# Reading a minibinder's interface with a cysteine hydrolase family protein

A glycine, with no side chain to offer, sits in an exposed strand at the heart of this site, flanked by helices bearing methionines, leucines and arginines. It belongs to our target, a cysteine hydrolase family protein from Comamonadaceae.

Target sequence: MPHSAEVLLLVDVINPLQFPNAGPLLQEAVRAARRIVRLKARLREKGVATIYANDNYGTWHSEFSDILVACQGLAGERGEIARLLAPDAEDLVILKPQHSAFHSTPLLHLLGRMHARRLVIVGFAADMCVMLTATDARMSG

Starting binder, 66 residues: STTELTEEDLEKFRNRPMFIAVAEFTGDGKLTVYLIPFQDDDDDDFDDVDDLIKKAEFTFTIDLNN

Structure prediction before any mutation:
């Protein structure tokens, strides 16, 4: 496992974007996706590895590639975002339930194997609230 | 748990299309999390993660030990 003191963690960026009030935000989301692409490239130049932690959206039998293809097939901005943010071959992908990227996932073990000290966490704002809530809720079950 | 992040602070992020957070492991089972505005601009001029942290608007700590 390659060492990476800093790791880019993309949370739920392969996402149908069907949360409440998503429609008015889609143009800004495309611009944000393009900025994420640039951020990823800049950090890659510095040796920062990329991990996707992506919700399985309740499809426990699906593989990540199924979720990716489904999102890429969406019309308009939603599909474009998924095409822009598709993982490269060297990127690592973790599927998770709707809970925190850290709780009950292999993420902490993987980060330990990589000797990671800092995570740059990027995701859509609705997922940030879910991530924070799930992190606190892991203590409750 | 969070130490400085309120429900009011969370509401500020709920309608943004994107966020950047930097989480730093402090060696005692805790993460320090820096929340950074993801601004729509042409100025993505940063050299490393430390430059991102300098732009943080909120900081809080998550305890990984349950």
């Amino acid at each position: 496992m390659p060492h990476s003191a800093e790791v880019l963690l993309l949370v739920d960026v392969i996402n149908p974007l069907q949360f409440p009030n998503a429609g008015p935000l889609l143009q800004e989301a495309v611009r944000a996706a393009r900025r994420i692409v640039r951020l990823k490239a800049r950090l890659r130049e510095k040796g920062v590895a990329t991990i996707y932690a992506n919700d399985n959206y309740g499809t426990w039998h699906s593989e990540f590639s199924d979720i990716l293809v489904a999102c890429q097939g969406l019309a308009g901005e939603r599909g474009e975002i998924a095409r822009l943010l598709a993982p490269d071959a060297e990127d690592l992908v973790i599927l998770k339930p709707q809970h925190s990227a850290f709780h009950s996932t292999p993420l902490l073990h993987l980060l330990g194997r990589m000797h990671a000290r800092r995570l740059v966490i990027v995701g859509f704002a609705a997922d940030m609230c879910v991530m924070l809530t799930a992190t606190d809720a892991r203590m409750s079950g | 748990s969070t130490t400085e992040l309120t429900e009011e602070d969370l509401e500020k992020f709920r309608n943004r299309p994107m966020f950047i957070a930097v989480a730093e492991f402090t060696g005692d089972g805790k993460l320090t999390v820096y929340l950074i505005p993801f601004q729509d601009d042409d100025d993505d001029d940063f050299d490393d993660v430390d430059d991102l942290i300098k732009k943080a608007e909120f900081t809080f700590t998550i305890d990984l030990n349950n």

That glycine is G123. The binder's first strand runs alongside it, with binder F19, A21, A23 and F25 making backbone hydrogen bonds to target G123, I121, L119 and R117, respectively.

Every structure and effect described here comes from computational prediction, with nothing measured. Each mutant is compared with its parent, the best design so far.

## D44L

Q: Binder loop residue D44 forms a salt bridge with target R38. How does D44L change binding?

A: It boosts predicted binding, and this mutant becomes the parent. L44 rests against target R35 and I36 and makes a backbone hydrogen bond to R42. Nonpolar contact with this helix seems to be worth more than the salt bridge.

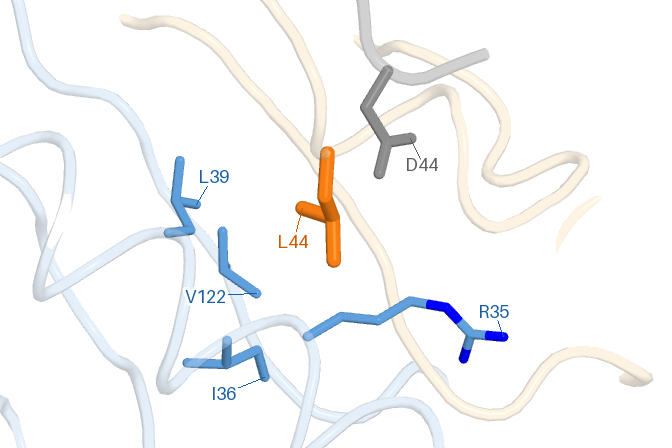
D44L near target R35, I36, L39 and V122, with the old side chain gray, the new one orange and target residues blue. Dashes in these pictures mark polar contacts in a single prediction; the description keeps to bonds found in a majority of the models.

## F19M/D41Q/L52Q

Q: Binder F19 lies against target I121 through F124 and M128, while loop residue D41 grazes target R35 and helix residue L52 grazes V120. Is F19M/D41Q/L52Q likely to make the binder stickier?

A: No, predicted binding is about the same, so the parent stays. M19 keeps the bond to target G123 and meets A125 and M128, Q41 makes a backbone hydrogen bond to target R35, and Q52 has no lasting contact. Flexible, nonpolar methionine may be a fair substitute for the ring.

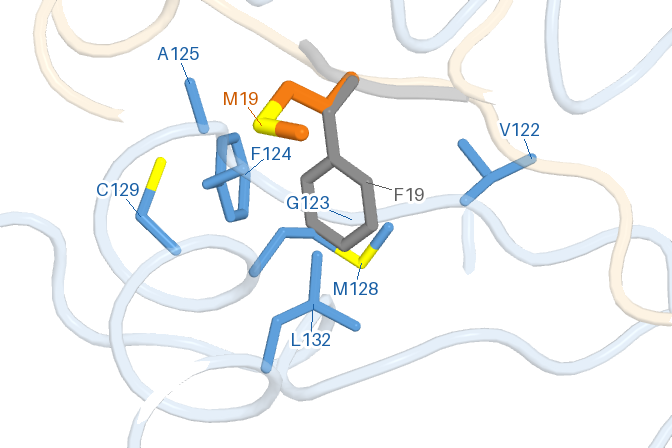
F19M with target residues including G123, A125 and M128.

## A21M

Q: Binder strand residue A21 pairs its backbone with target I121. Does A21M improve binding, or is it a liability?

A: Neither; it is predicted to be neutral and is not kept. M21 preserves the pairing and adds side-chain contact with I121, suggesting room for bulk but little reward.

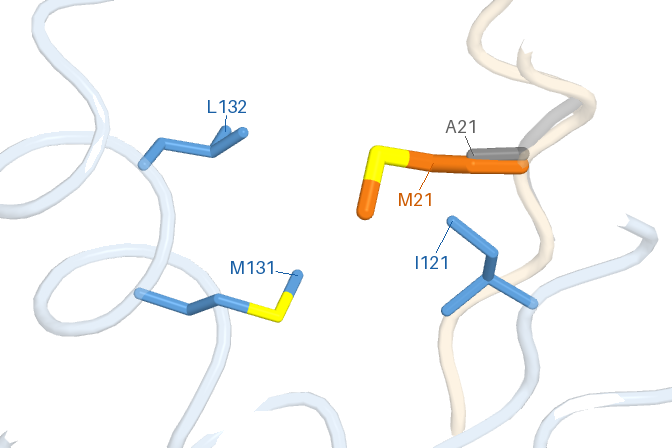
A21M beside target I121, M131 and L132.

## P17G

Q: Binder P17, just before the first strand, touches target E28 and A29 and pairs its backbone with A125. What does P17G do to binding?

A: It leaves predicted binding about as is, and the parent stands. G17 only brushes target A125, but binder D41 gains a salt bridge to target R38 and binder I20 meets target V122. Such gains may offset the lost proline contacts.

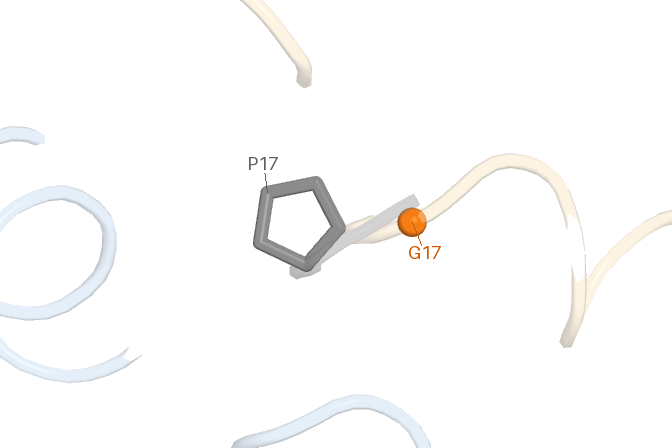
P17G, with no target residue near enough to draw.

## M18I/D42G/I62V

Q: Binder strand residue M18 contacts target A32, G123 and F124, loop residue D42 has no regular partner, and third-strand I62 meets target T135. Should M18I/D42G/I62V make the binder stickier?

A: Yes, it is predicted to be stickier, and all three substitutions join D44L in the new parent. I18 holds target A32 and F124, G42 stays free, and V62 skims target T135. Binder L44 now also reaches target A32 and V122, and binder D41 reaches target R31. Glycine may let the loop settle closer, though no substitution can be credited alone.

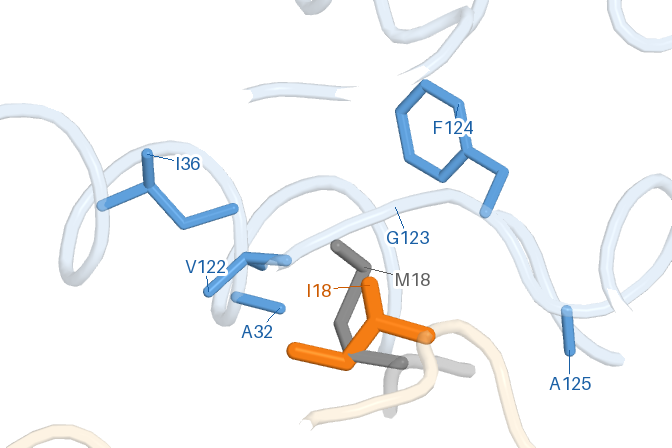
M18I with target residues including A32, I36 and F124.

## P17S/V22A/G42E

Q: Binder P17 rests on target E28 and A29, strand residue V22 grazes target L119, and binder G42 has no steady partner. Is P17S/V22A/G42E an improvement or a liability?

A: It's a predicted liability. S17 keeps target E28 and pairs with the A125 backbone, while A22 and E42 make only glancing contacts. Binder I18 loses target F124, and binder D40 approaches the like-charged target E28; either could contribute.

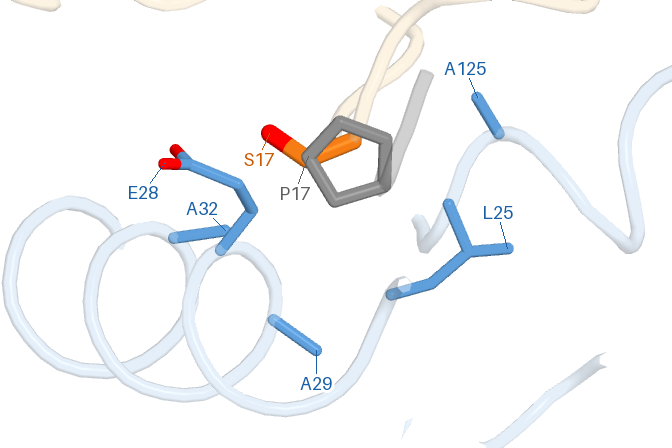
P17S with target residues including E28, A29 and A125.

## R16S

Q: Binder loop residue R16 lightly touches target L25 and A125. How does R16S affect binding?

A: It erodes modelled binding. S16 still brushes target A125, but the binder shifts, losing packing against target A29, F124 and G123. The arginine may help position the strand despite its sparse contacts.

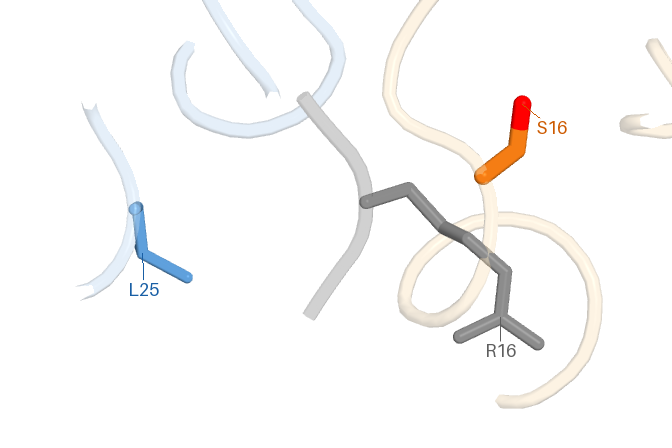
R16S beside target L25.

## P17S/Q39D/D40N

Q: Binder P17 sits against target E28 and A29, while binder loop residues Q39 and D40 have no lasting contacts. Is P17S/Q39D/D40N likely to give a stickier binder?

A: No, it is expected to be less sticky. S17 pairs with the target A125 backbone, N40 makes a backbone hydrogen bond to target R35, and D39 skims that arginine. The new bonds apparently fail to repay lost packing against target F124, R31 and R35.

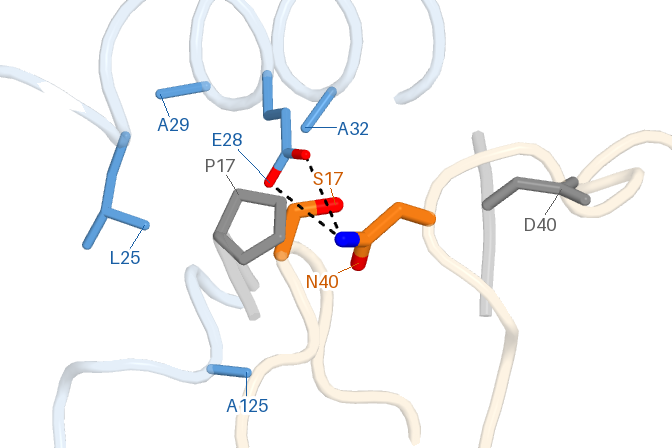
P17S and D40N, with target residues including E28, A29 and A125.

## P17S

Q: Take binder P17 by itself, with its ring against target E28 and A29. Does P17S help binding, or is it a liability?

A: It's a liability in the prediction, which may account for both earlier mutants containing it. S17 keeps target E28 and bonds to A125, but binder I18 again loses target F124. Glycine is tolerated here in an earlier parent, so the cost may lie in how serine reseats the neighboring I18.

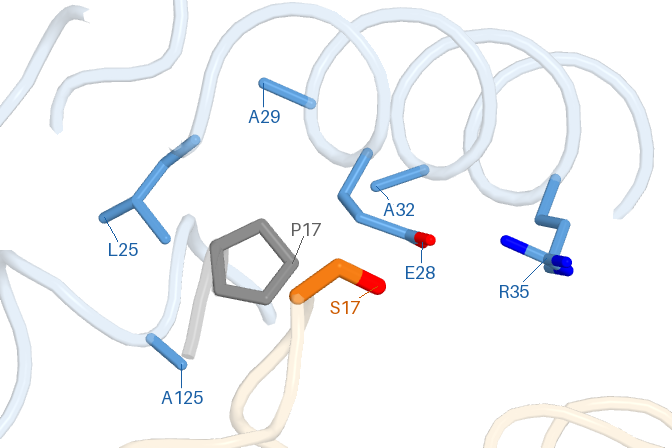
P17S with target residues including E28, A29, R35 and A125.

## R16E/D45E/L52M

Q: Binder R16 brushes target L25 and A125, loop residue D45 forms a salt bridge with target R35, and binder L52 grazes target V120. How does R16E/D45E/L52M change binding?

A: It weakens predicted binding. M52 settles against target V120, but E45 gives up the salt bridge, E16 only skims target A125, and the binder moves. The shift echoes R16S, hinting that losing R16 is part of the cost.

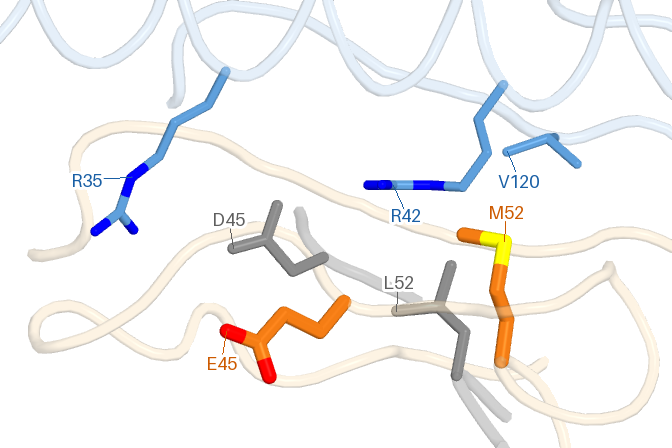
D45E and L52M with target R35, R42 and V120.

## P17N/F19S/V22W

Q: Binder F19 nestles among target V11, I121, G123, A125, M128 and M131. Binder P17 meets target E28 and A29, and binder V22 grazes target L119. Will P17N/F19S/V22W make the binder stickier?

A: No, it is predicted to be far less sticky. No reliable arrangement of the complex emerges, so there are no new contacts to read. Serine would plausibly leave the nonpolar pocket empty, but the other substitutions may share the blame.

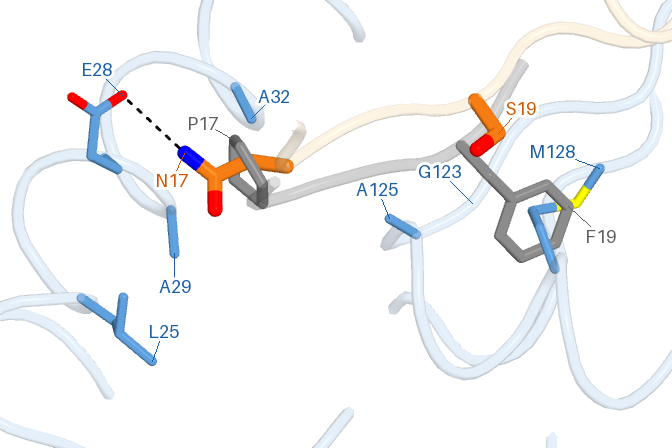
F19S and P17N with target residues including E28, A29, G123 and M128.

## F46R

Q: Binder loop residue F46 leans on target L39 and makes a backbone hydrogen bond to R42. Does F46R improve binding, or does it hurt?

A: It hurts computed binding. R46 merely brushes target R42, and binder D41 loses its salt bridge to target R35, although binder D40 gains one to target R31. A positive charge is probably a poor cover for a leucine surrounded by arginines.

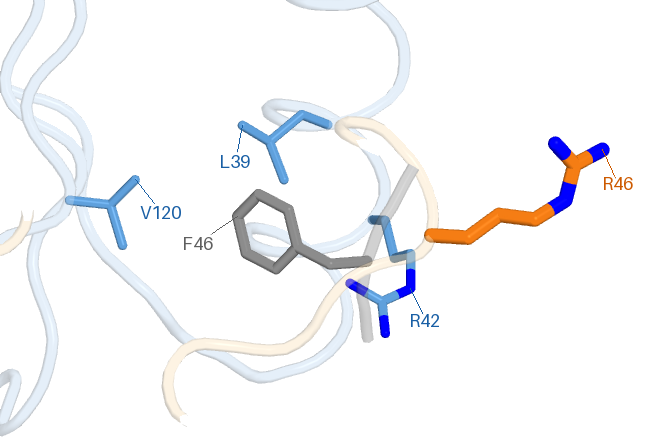
F46R near target L39, R42 and V120.

## F13N/F19L/L64M

Q: F13, in the binder's first helix, touches target M128, binder F19 fills the adjoining pocket, and L64 in the binder's tail meets target L108. What does F13N/F19L/L64M do to binding?

A: It sharply erodes predicted binding. N13 only grazes target A125. L19 keeps its backbone bond but packs against just A125 and M128 of the target, while M64 reaches target F102 and L108. Removing both rings around M128 is a likely cause, though their shares cannot be separated.

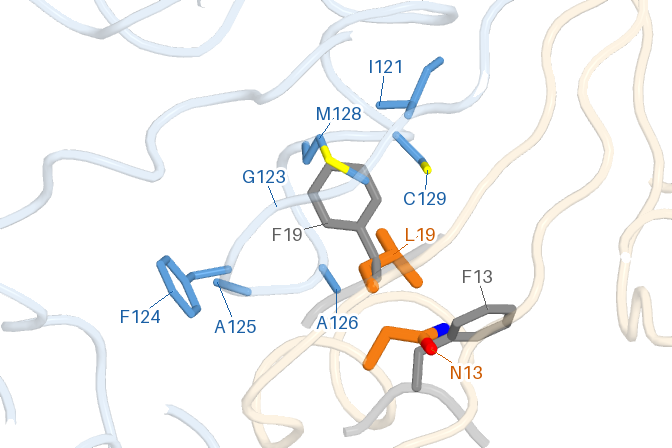
F19L and F13N with target residues including I121, A125 and M128.

## V22L

Q: Binder strand residue V22 makes only faint contact with target L119. Is V22L likely to make the binder stickier?

A: No, it is modelled as far less sticky. L22 skims target R118, L119 and V120, while packing against target A29, R31 and R35 slips elsewhere. These contacts do not explain so large a loss. Perhaps valine's branched shape supports the strand or the binder's own fold.

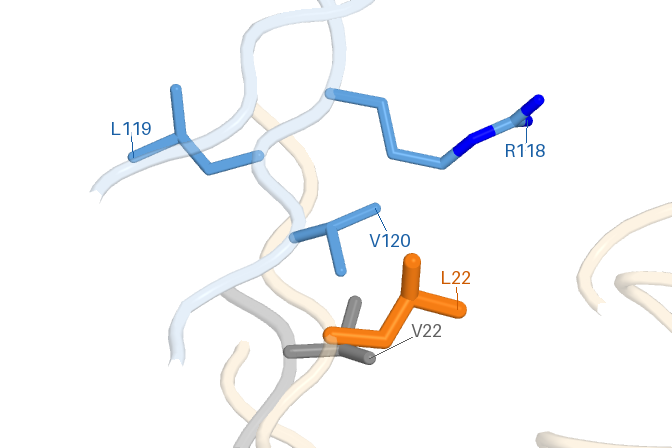
V22L beside target R118, L119 and V120.

## N15V/L31W/L64A

Q: Binder loop residue N15 brushes target L25, second-strand L31 rests on target F102, and binder L64 meets target L108. Is N15V/L31W/L64A a gain or a liability?

A: It's a computed liability. W31 contacts target L111, R117 and L119, while binder F25 loses target L108 and L111. A64 scarcely reaches L108, and V15 stays peripheral. Tryptophan may crowd F25 away from a patch that alanine also leaves less covered.

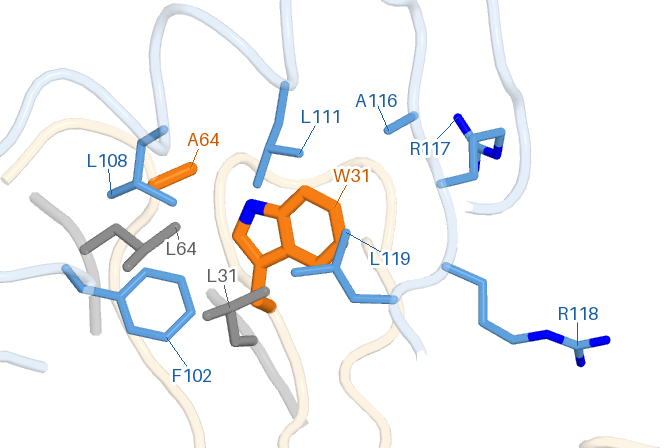
L31W and L64A with target residues including F102, L108 and L111.

## F13M

Q: The ring of binder helix residue F13 lies against target M128. How does F13M alter binding?

A: It lowers predicted binding. M13 loses that contact and only grazes target A125, and binder F19 no longer packs against target G123. A broad, rigid ring appears to suit M128 better than a flexible chain.

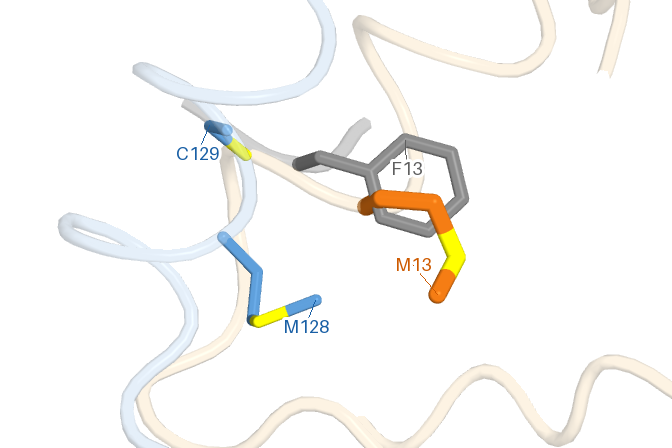
F13M near target M128 and C129.

## F19Y

Q: Binder F19 bonds to the target G123 backbone, with its ring among V11, I121, A125, M128 and M131. Is F19Y likely to make the binder stickier?

A: No, predicted binding is essentially unchanged, and the parent stays. Y19 keeps the backbone bond and target I121, M128 and M131, trading V11 and A125 for V122 and F124. The pocket seems to accept the hydroxyl without rewarding it.

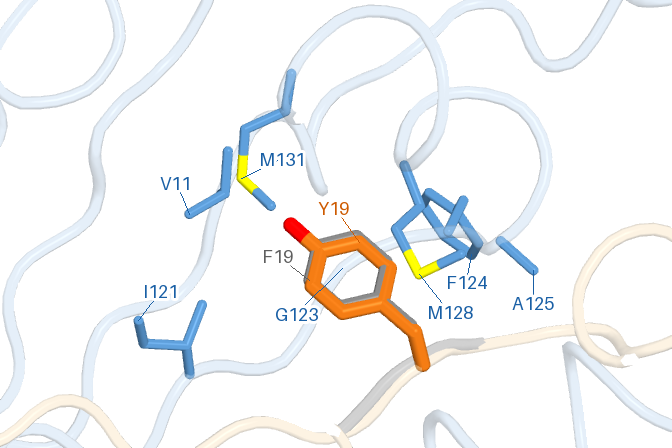
F19Y with target residues including I121, G123, M128 and M131.

## The resulting design

The best design is M18I/D42G/D44L/I62V. It is predicted to bind far better than the starting binder, with a confidently modelled interface.

Final sequence: STTELTEEDLEKFRNRPIFIAVAEFTGDGKLTVYLIPFQDDGDLDFDDVDDLIKKAEFTFTVDLNN

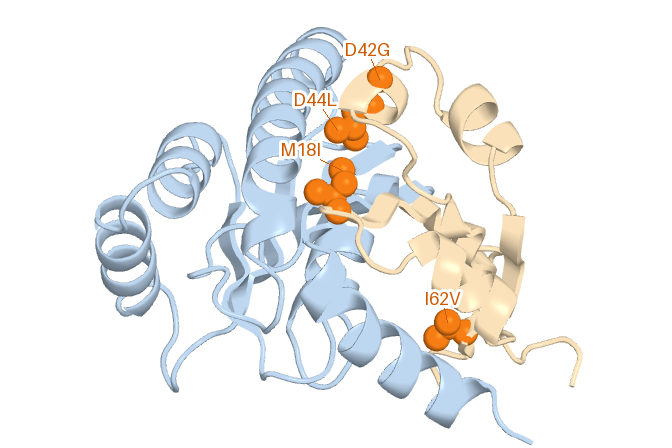
The whole complex, with the target pale blue, the binder pale orange and side chains that differ from the start as orange spheres.

## What this target wants

The predictions favor a binder strand that pairs with target R117 through G123 using positions 19, 21, 23 and 25. Binder position 19 suits a large, mostly nonpolar side chain: phenylalanine and tyrosine serve about equally, and methionine is tolerated in combination. Around it, the favored design has an aromatic F13 on target M128 and a nonpolar I18 on target A32 and F124. Farther along, binder F25, L31 and L64 cover the target's F102, L108 and L111 patch.

Along the target's arginine-rich helix, the predictions favor nonpolar anchors at binder positions 44 and 46, with binder D41 and D45 pairing with target R35. They also favor keeping binder R16 and V22, however little these touch. The substitutions to avoid are serine at 16 or 17, methionine at 13, arginine at 46 and especially leucine at 22. Serine or leucine at 19 and tryptophan at 31 are suspect too, though they appear only alongside other substitutions.